Interviewer: What surface does this antibody Fv cover?

Designer: A helical face of an Hpt domain-containing protein, where charged side chains surround a small hydrophobic patch. Every structure and binding outcome here is computed, and none is measured.

Interviewer: The target sequence is: MQDISPTVDFPYLEGFAAGDFVVIDAVLGLFCEQAQIWMALLETDGDQWIDAVHTIKGAARGIGAFPLGEACERAEAVGPAGIGAVRRALDAALLEVEAYRQGLAVRQA

The starting Fv is: VH: QVQLQQSGAELVRPGTSVKVSCKASGYTFTDYLMEWIKQRPGQGLEWIGVIDPEDGRTNYNEKFRVKATLTADKSSSTAYMQLSSLTSDDSAVYFCARDILEYWGQGTLVTVSA VL: DIVMTQAAPSVPVTPGESVSISCRSSKSVVNSGGENRLFWFLQRPGQSPQVLIYRASNRFSGVPDRFSGSGSGTAFTLRISRVEAEDVGVYYCMQSIQGPYTFGSGTRLEIK

Computed backbone of the complex, before any changes:
Amino acid sequence: MQDISPTVDFPYLEGFAAGDFVVIDAVLGLFCEQAQIWMALLETDGDQWIDAVHTIKGAARGIGAFPLGEACERAEAVGPAGIGAVRRALDAALLEVEAYRQGLAVRQA
Amino acid sequence: QVQLQQSGAELVRPGTSVKVSCKASGYTFTDYLMEWIKQRPGQGLEWIGVIDPEDGRTNYNEKFRVKATLTADKSSSTAYMQLSSLTSDDSAVYFCARDILEYWGQGTLVTVSA
Amino acid sequence: DIVMTQAAPSVPVTPGESVSISCRSSKSVVNSGGENRLFWFLQRPGQSPQVLIYRASNRFSGVPDRFSGSGSGTAFTLRISRVEAEDVGVYYCMQSIQGPYTFGSGTRLEIK
Repeated sequence: MQDISPTVDFPYLEGFAAGDFVVIDAVLGLFCEQAQIWMALLETDGDQWIDAVHTIKGAARGIGAFPLGEACERAEAVGPAGIGAVRRALDAALLEVEAYRQGLAVRQA
Repeated sequence: QVQLQQSGAELVRPGTSVKVSCKASGYTFTDYLMEWIKQRPGQGLEWIGVIDPEDGRTNYNEKFRVKATLTADKSSSTAYMQLSSLTSDDSAVYFCARDILEYWGQGTLVTVSA
Repeated sequence: DIVMTQAAPSVPVTPGESVSISCRSSKSVVNSGGENRLFWFLQRPGQSPQVLIYRASNRFSGVPDRFSGSGSGTAFTLRISRVEAEDVGVYYCMQSIQGPYTFGSGTRLEIK
């Protein structure tokens, strides 16, 4: 089966930003900063996860984290049963983003 | 090679319960949601619900909320669906399917007969 | 619940010709990102359903290019060109925009 998207499609993001790595790093930095807030909101009781999931979905698609975006879509469709998958996909995306940003820092140094 | 292997056909009496199993292999069981789908002979497909095998959280189609109970056993990589208070309307083939329905089990025929 | 309607319960086709199968939803299945949350499945006789098309127009891996999906919002079409004997089965559309996920009633493709 060949339909597996990468955790983060960095070539997609690079194409969108026309190779401007300063812009790319700024966008990824915002993602990382917001992710800590999102993780906390996903763990709260009640309905606070709904708005967080919607926001994460938009951010994920913006940086090319398409599996995270799909997890968010699932949670919006199936409710709290989907929150765990969002959390796991967000963690995976963060690891990839952090590794990518470290590579950018080496290239710019 | 993702594979979902379901338990064999069941012939059961009305008013009883049945438990269908779906054993996963070829991937990390707890990474993906598991869906259950009902198909009556010559009829369409109905979504029963979904379970996250990692934490056991479920969401059900309201039509099946009382009828079906979804569980998962992480140690055996097996998802289960129990159907209670069986009637002839429950006679169907039941499928498990992974995540966004990209992989399906082979189906389990449940026949409820007096 | 979103009702998915496949008006034709069956369509006959001569091998080598083309056929279109229609699906309508009672409510838009487009998400905020402009994606149509619509699947097409094929269930061959005695088999489990298999996914053909996702997001209305994207072929799943391994699906021949003679299968194509089109449409948007509430009206969708699966087109099968150069129909082969192995294409016999029942075709279902399904929405995944909201729970419960719902399927169309199916359209059986018959060679003749």

How do we tell their residues apart?

Designer: H: and L: mark the binder's heavy and light chains, and target residues have no prefix. Numbering runs sequentially along each chain.

Interviewer: The first candidate carries L:N31T, L:E35Q and L:I97R. What happens?

Designer: L:Asn31 hydrogen-bonds to Glu73, L:Glu35 forms a salt bridge with Arg61, and L:Ile97 grazes Glu73 and Ala77. Predicted affinity decreases sharply, and no reliable pose emerges. Disturbing those polar contacts may be responsible.

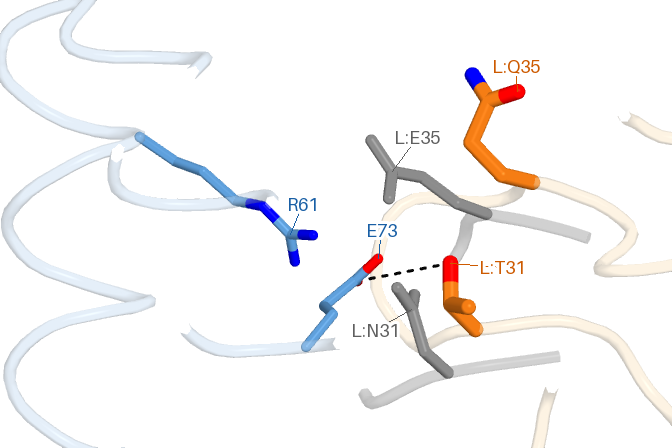
L:N31T and L:E35Q near Arg61 and Glu73, with old side chains gray, new ones orange and target residues blue. In every panel, a dashed line is a polar contact in that particular model; the text follows the consensus of the predictions, so the two can differ.

Interviewer: What about H:D52E, L:E35Q, L:S61M and L:Q98V?

Designer: H:Asp52 pairs with Arg88 and L:Glu35 with Arg61, while L:Ser61 brushes Asp3 and L:Gln98 Ala77. This comes out far behind in the prediction. H:Glu52 keeps its salt bridge and meets Ala81, L:Gln35 loses Arg61, and the others make little contact. The longer acid or the lost charge could matter.

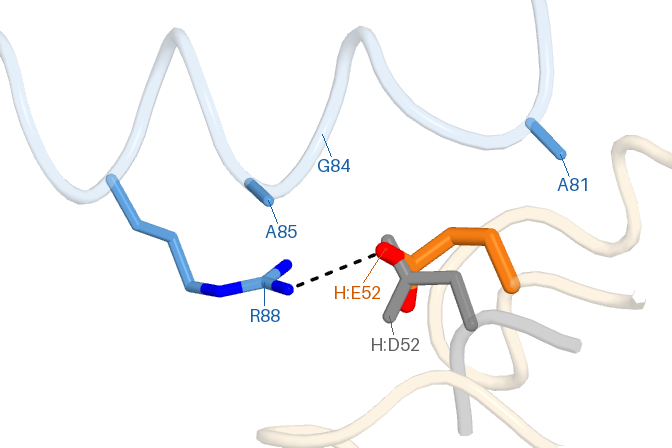
H:D52E beside Ala81, Gly84, Ala85 and Arg88.

Interviewer: And H:T58V, H:Y103R and L:Y101N?

Designer: L:Tyr101 rests on Val78, H:Thr58 skims Ala81, and H:Tyr103 has no lasting contact. Predicted affinity decreases greatly, leaving the pose uncertain. Removing the ring from Val78 is a plausible cause.

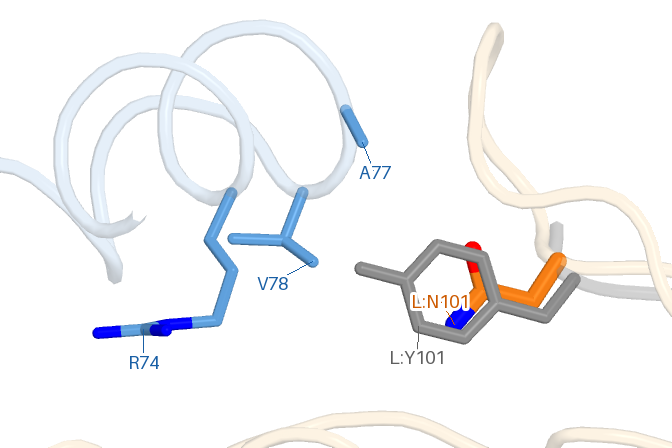
L:Y101N beside Arg74, Ala77 and Val78.

Interviewer: How do H:E35W, H:D52H, L:S32W and L:Q98L fare?

Designer: H:Glu35 and H:Asp52 form salt bridges with Arg74 and Arg88 respectively; L:Ser32 just reaches Lys57, and L:Gln98 Ala77. The candidate falls far behind in the prediction, without a dependable pose. Trading acids for rings probably leaves those arginines unpartnered.

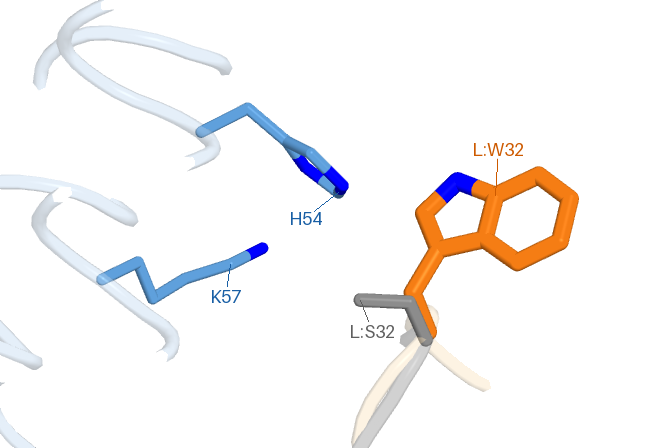
L:S32W near His54 and Lys57, with the variant laid onto the earlier design's pose.

Interviewer: What does L:S32D do?

Designer: It replaces that same serine at the edge of Lys57. Predicted affinity increases, making this the current lead. L:Asp32 forms salt bridges with Lys57 and Arg61, so a compact negative side chain appears to suit this positive patch.

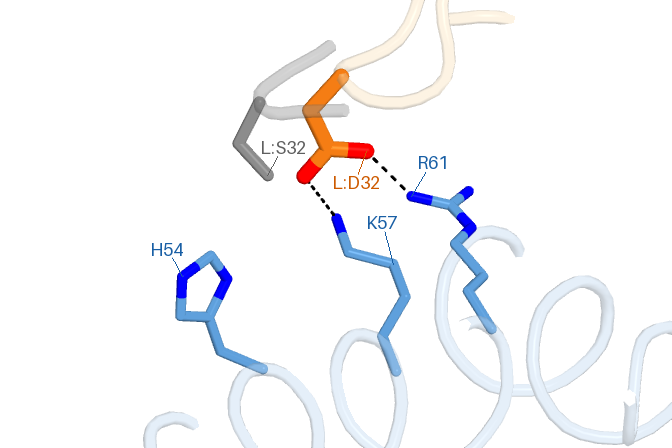
L:S32D beside His54, Lys57 and Arg61.

Interviewer: From there, what about H:T30S, L:D32Y, L:I97V and L:G99L?

Designer: L:Asp32 holds its new bridges, and L:Gly99 hydrogen-bonds to Ala77, backbone to backbone. H:Thr30 grazes Arg88, and L:Ile97 Glu73 and Ala77. Predicted affinity decreases steeply, with no trustworthy pose. Tyrosine removes the charge, and leucine may crowd the close backbone approach that glycine allows.

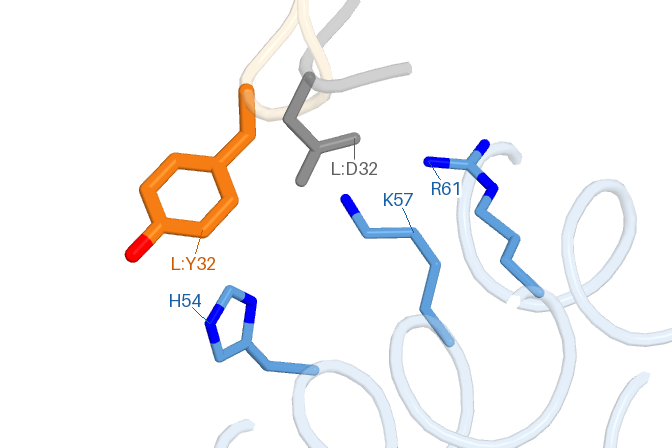
L:D32Y beside His54, Lys57 and Arg61.

Interviewer: And H:D52L, L:D32T and L:S61Y?

Designer: H:Asp52 engages Arg88, L:Asp32 engages Lys57 and Arg61, and L:Ser61 has no consistent partner. This lands far behind in the prediction and cannot be placed reliably. Neutralizing both acids likely removes important attraction.

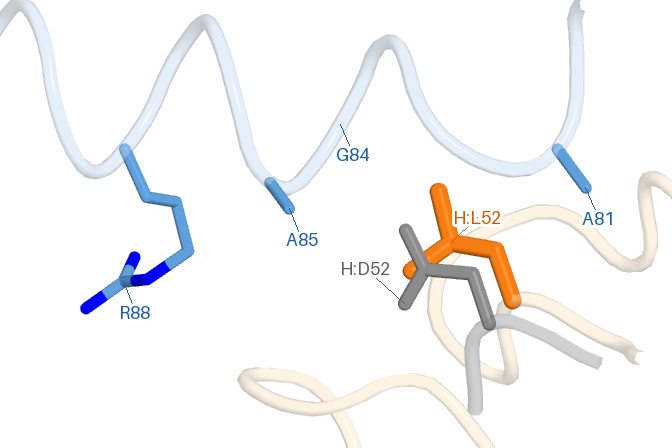
H:D52L beside Ala81, Gly84, Ala85 and Arg88.

Interviewer: What follows from H:D52S, H:E102Q, L:D32P and L:I97M?

Designer: The same bridging aspartates change, along with H:Glu102, which brushes Gln2, and L:Ile97, near Glu73 and Ala77. Predicted affinity decreases markedly. H:Ser52 sits against Ala81, H:Gln102 hydrogen-bonds to the Met1 backbone, and L:Pro32 hardly reaches Lys57. These contacts apparently cannot replace the lost salt bridges.

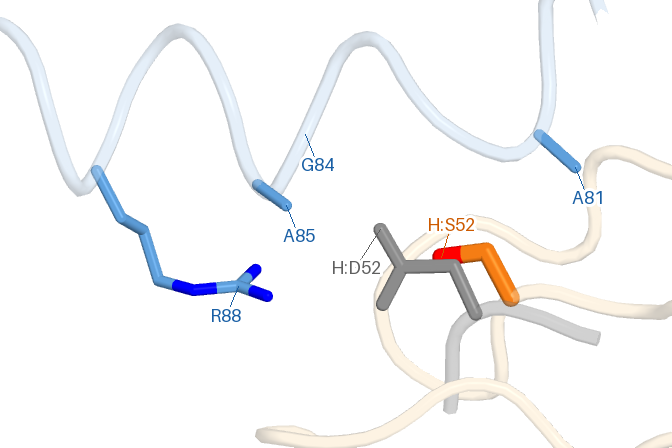
H:D52S beside Ala81, Gly84, Ala85 and Arg88.

Interviewer: How about H:D52N, L:G33Y and L:R55E?

Designer: H:Asp52 pairs with Arg88 and L:Arg55 with Glu70, while L:Gly33 skims Arg61. The candidate comes out behind in the prediction. H:Asn52 hydrogen-bonds to the Ala81 backbone and L:Tyr33 leans on Arg61, but L:Glu55 disengages and L:Asp32 loses Arg61. The new contacts may only partly offset the missing charge pairs.

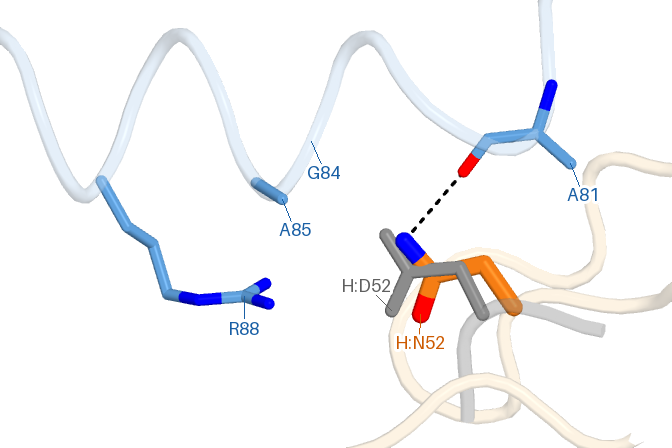
H:D52N beside Ala81, Gly84, Ala85 and Arg88.

Interviewer: And H:R57G, H:I100T, H:Y103E and L:Y101R?

Designer: H:Arg57 lies against Pro80 and H:Ile100 against Arg74. L:Tyr101 covers Val78 and hydrogen-bonds to Arg74, while H:Tyr103 has no stable contact. Predicted affinity decreases. The replacements touch the target lightly at most, and H:Glu35 loses its bridge to Arg74. Nonpolar packing may help hold that arginine in place.

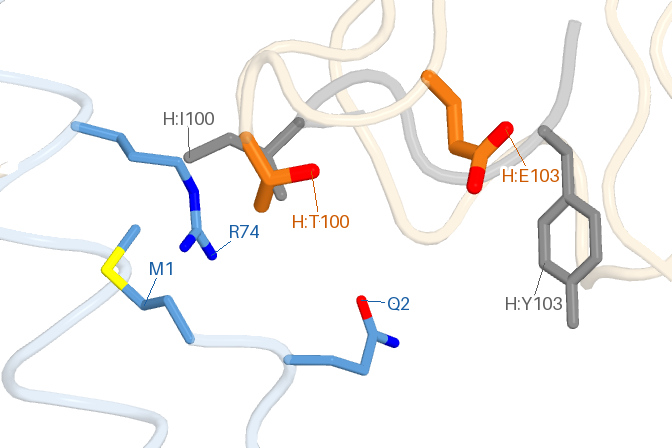
H:I100T and H:Y103E with Met1, Gln2 and Arg74.

Interviewer: What happens with H:V50R, H:D52N and L:R37D?

Designer: H:Val50 contacts Val78, H:Asp52 bridges to Arg88, and L:Arg37 pairs with Glu70 while resting on Glu73. The prediction puts this far behind, with no settled pose. A charge against Val78 and an acid facing glutamates both look unfavorable, as does losing the Arg88 pairing.

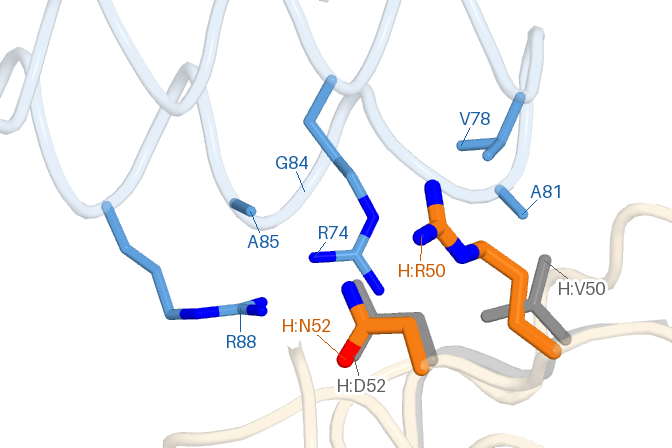
H:D52N and H:V50R near Arg74, Val78, Ala81 and Arg88, with the variant laid onto the earlier design's pose.

Interviewer: What about H:R57K, H:I100L and L:F60E?

Designer: H:Arg57 meets Pro80, H:Ile100 meets Arg74, and L:Phe60 only brushes Gln2. This comes out ahead in the prediction and becomes the current lead. H:Lys57 and H:Leu100 preserve the packing, while L:Glu60 hydrogen-bonds to the Met1 backbone. That bond may help, though no mutation is isolated. Meanwhile, H:Glu54 leaves Arg88 and H:Asp99 loses its backbone bond to Arg74.

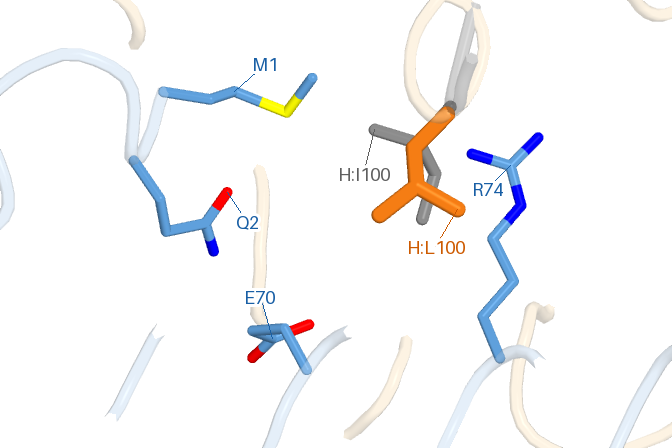
H:I100L with Met1, Gln2, Glu70 and Arg74.

Interviewer: And H:K57Y, H:E102D, L:G33D and L:R37N?

Designer: H:Lys57 rests on Pro80 and H:Glu102 on Met1; L:Gly33 grazes Arg61, and L:Arg37 pairs with Glu70. Predicted affinity decreases sharply. H:Tyr57 keeps Pro80, but H:Asp102 loosens from Met1. L:Asp33 takes over Arg61 from L:Asp32, and L:Asn37 hydrogen-bonds to Glu73. Giving up a Glu70 bridge while merely swapping Arg61's partner may explain it.

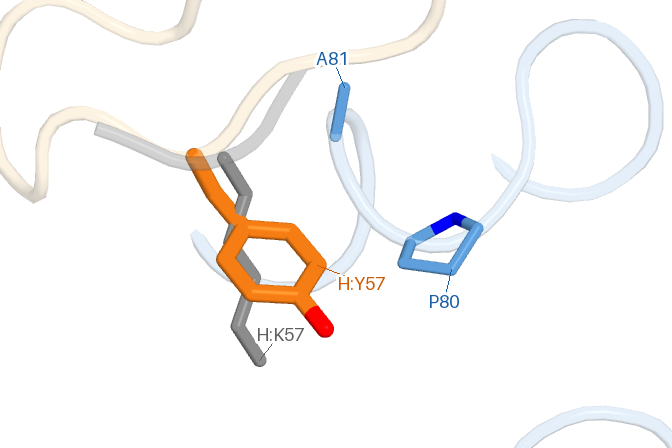
H:K57Y beside Pro80 and Ala81.

Interviewer: What does L:Y101Q do?

Designer: The tyrosine lies across Ala77 and Val78. Without it, predicted affinity decreases. Glutamine hydrogen-bonds to Arg74, but H:Leu33 loses its packing with Arg74, and H:Trp47 with Val78. The ring seems to support a hydrophobic cluster that a flexible polar side chain cannot maintain.

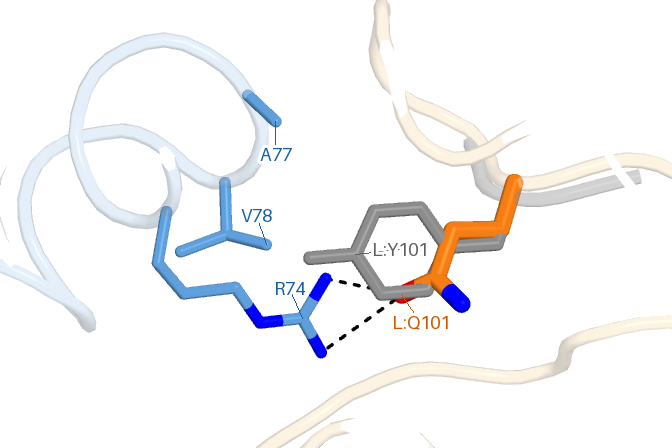
L:Y101Q beside Arg74, Ala77 and Val78.

Interviewer: How do H:L33A, H:D52M, L:D32F and L:Y54R fare?

Designer: H:Leu33 contacts Arg74, L:Tyr54 contacts Met1, and the aspartates hold Arg88, Lys57 and Arg61. The candidate ends far behind in the prediction, its pose unresolved. Losing charge pairs and packing together is the likely reason.

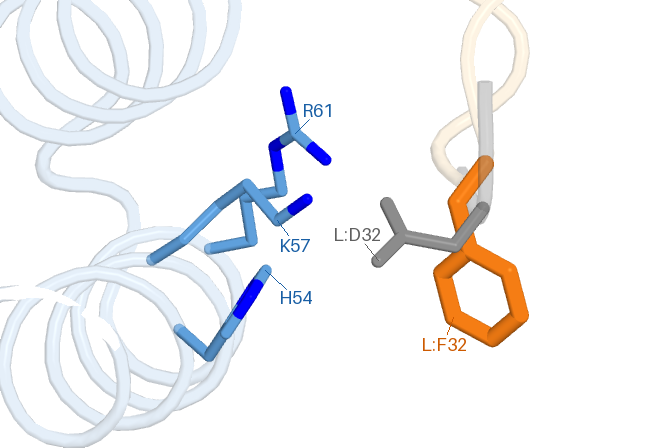
L:D32F beside His54, Lys57 and Arg61.

Interviewer: And H:D99N?

Designer: H:Asp99 bridges to Arg74 in the starting design but only grazes it in the current lead. Predicted affinity is essentially unchanged, so the mutation is not kept. Asparagine lightly touches Met1 and Arg74, suggesting that this charge is dispensable by now.

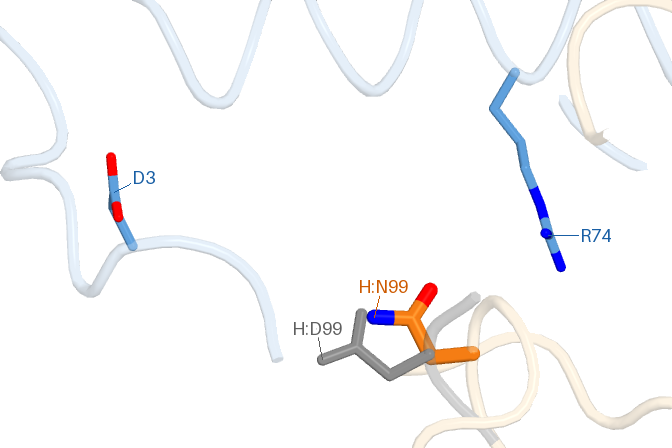
H:D99N with Asp3 and Arg74.

Interviewer: What about H:Y32H, H:T58A, H:D99N and L:G33A?

Designer: H:Tyr32 has no persistent contact, and the others skim Ala81, Arg74 and Arg61 respectively. Predicted affinity increases, and this becomes the current lead. The new side chains add no firm contact to explain it. However, H:Asn59 gains packing with Gly79 and Ala81 and a hydrogen bond to the Ala81 backbone, while H:Lys57 leaves Pro80. That loop may settle differently, though no single mutation can take credit.

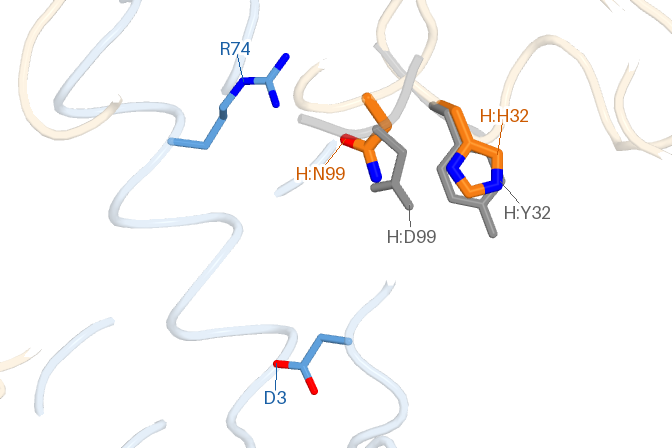
H:D99N and H:Y32H with Asp3 and Arg74.

Interviewer: What does H:D52T do?

Designer: H:Asp52 still pairs with Arg88. Replacing it puts the candidate far behind in the prediction. Threonine rests on Ala81 without the salt bridge, and H:Asn59 loses its Gly79 and Ala81 contacts, although H:Lys57 regains Pro80. The aspartate probably both attracts Arg88 and positions the loop.

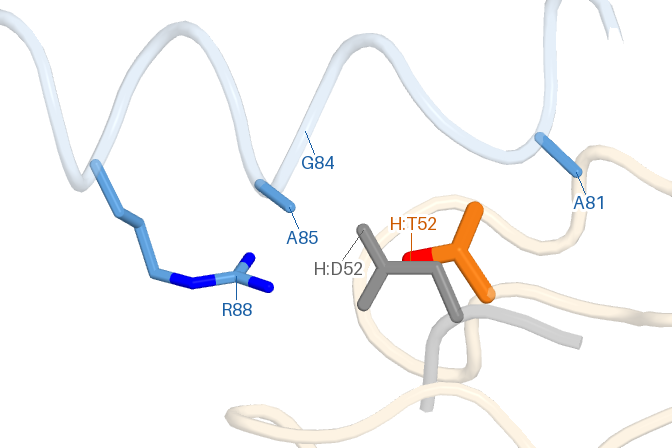
H:D52T beside Ala81, Gly84, Ala85 and Arg88.

Interviewer: Which design is best overall?

Designer: The one carrying H:Y32H, H:R57K, H:T58A, H:D99N, H:I100L, L:S32D, L:G33A and L:F60E. It comes out far ahead of the start in the prediction, with a confidently modelled interface.

Its sequence is: VH: QVQLQQSGAELVRPGTSVKVSCKASGYTFTDHLMEWIKQRPGQGLEWIGVIDPEDGKANYNEKFRVKATLTADKSSSTAYMQLSSLTSDDSAVYFCARNLLEYWGQGTLVTVSA VL: DIVMTQAAPSVPVTPGESVSISCRSSKSVVNDAGENRLFWFLQRPGQSPQVLIYRASNRESGVPDRFSGSGSGTAFTLRISRVEAEDVGVYYCMQSIQGPYTFGSGTRLEIK

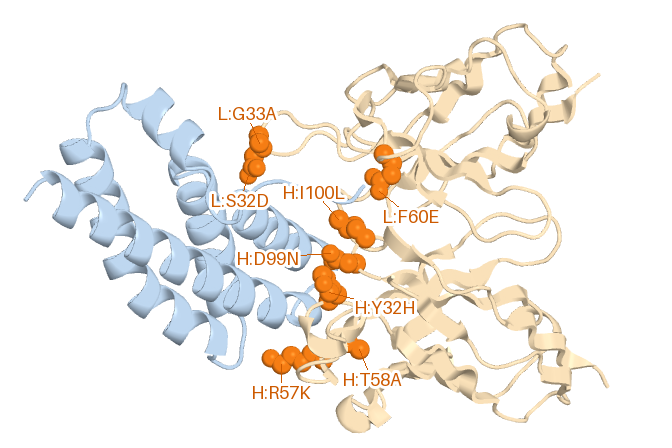
The whole final complex, with the target pale blue, the binder pale orange and side chains that differ from the start as orange spheres.

Interviewer: So what does this target want from a binder?

Designer: The predictions favor short acids facing its basic residues, H:Asp52 at Arg88 and L:Asp32 at Lys57 and Arg61, plus the aromatic L:Tyr101 over Val78. Single mutations support each of these.

Less directly, the models favor hydrophobic H:Trp47 and H:Val50 around Val78, and acidic H:Glu35 with nonpolar H:Leu33 and H:Leu100 around Arg74. Positive L:Arg37 and L:Arg55 suit Glu70, and polar L:Asn31 suits Glu73. H:Asn59, L:Gly99 and L:Glu60 supply hydrogen bonds to the target's backbone.

They argue against replacing H:Asp52 or L:Asp32, putting acids in place of the arginines facing Glu70, or making the cluster around Val78 polar. Predicted gains come with conservative swaps and changes at lightly engaged positions, while those anchors stay intact.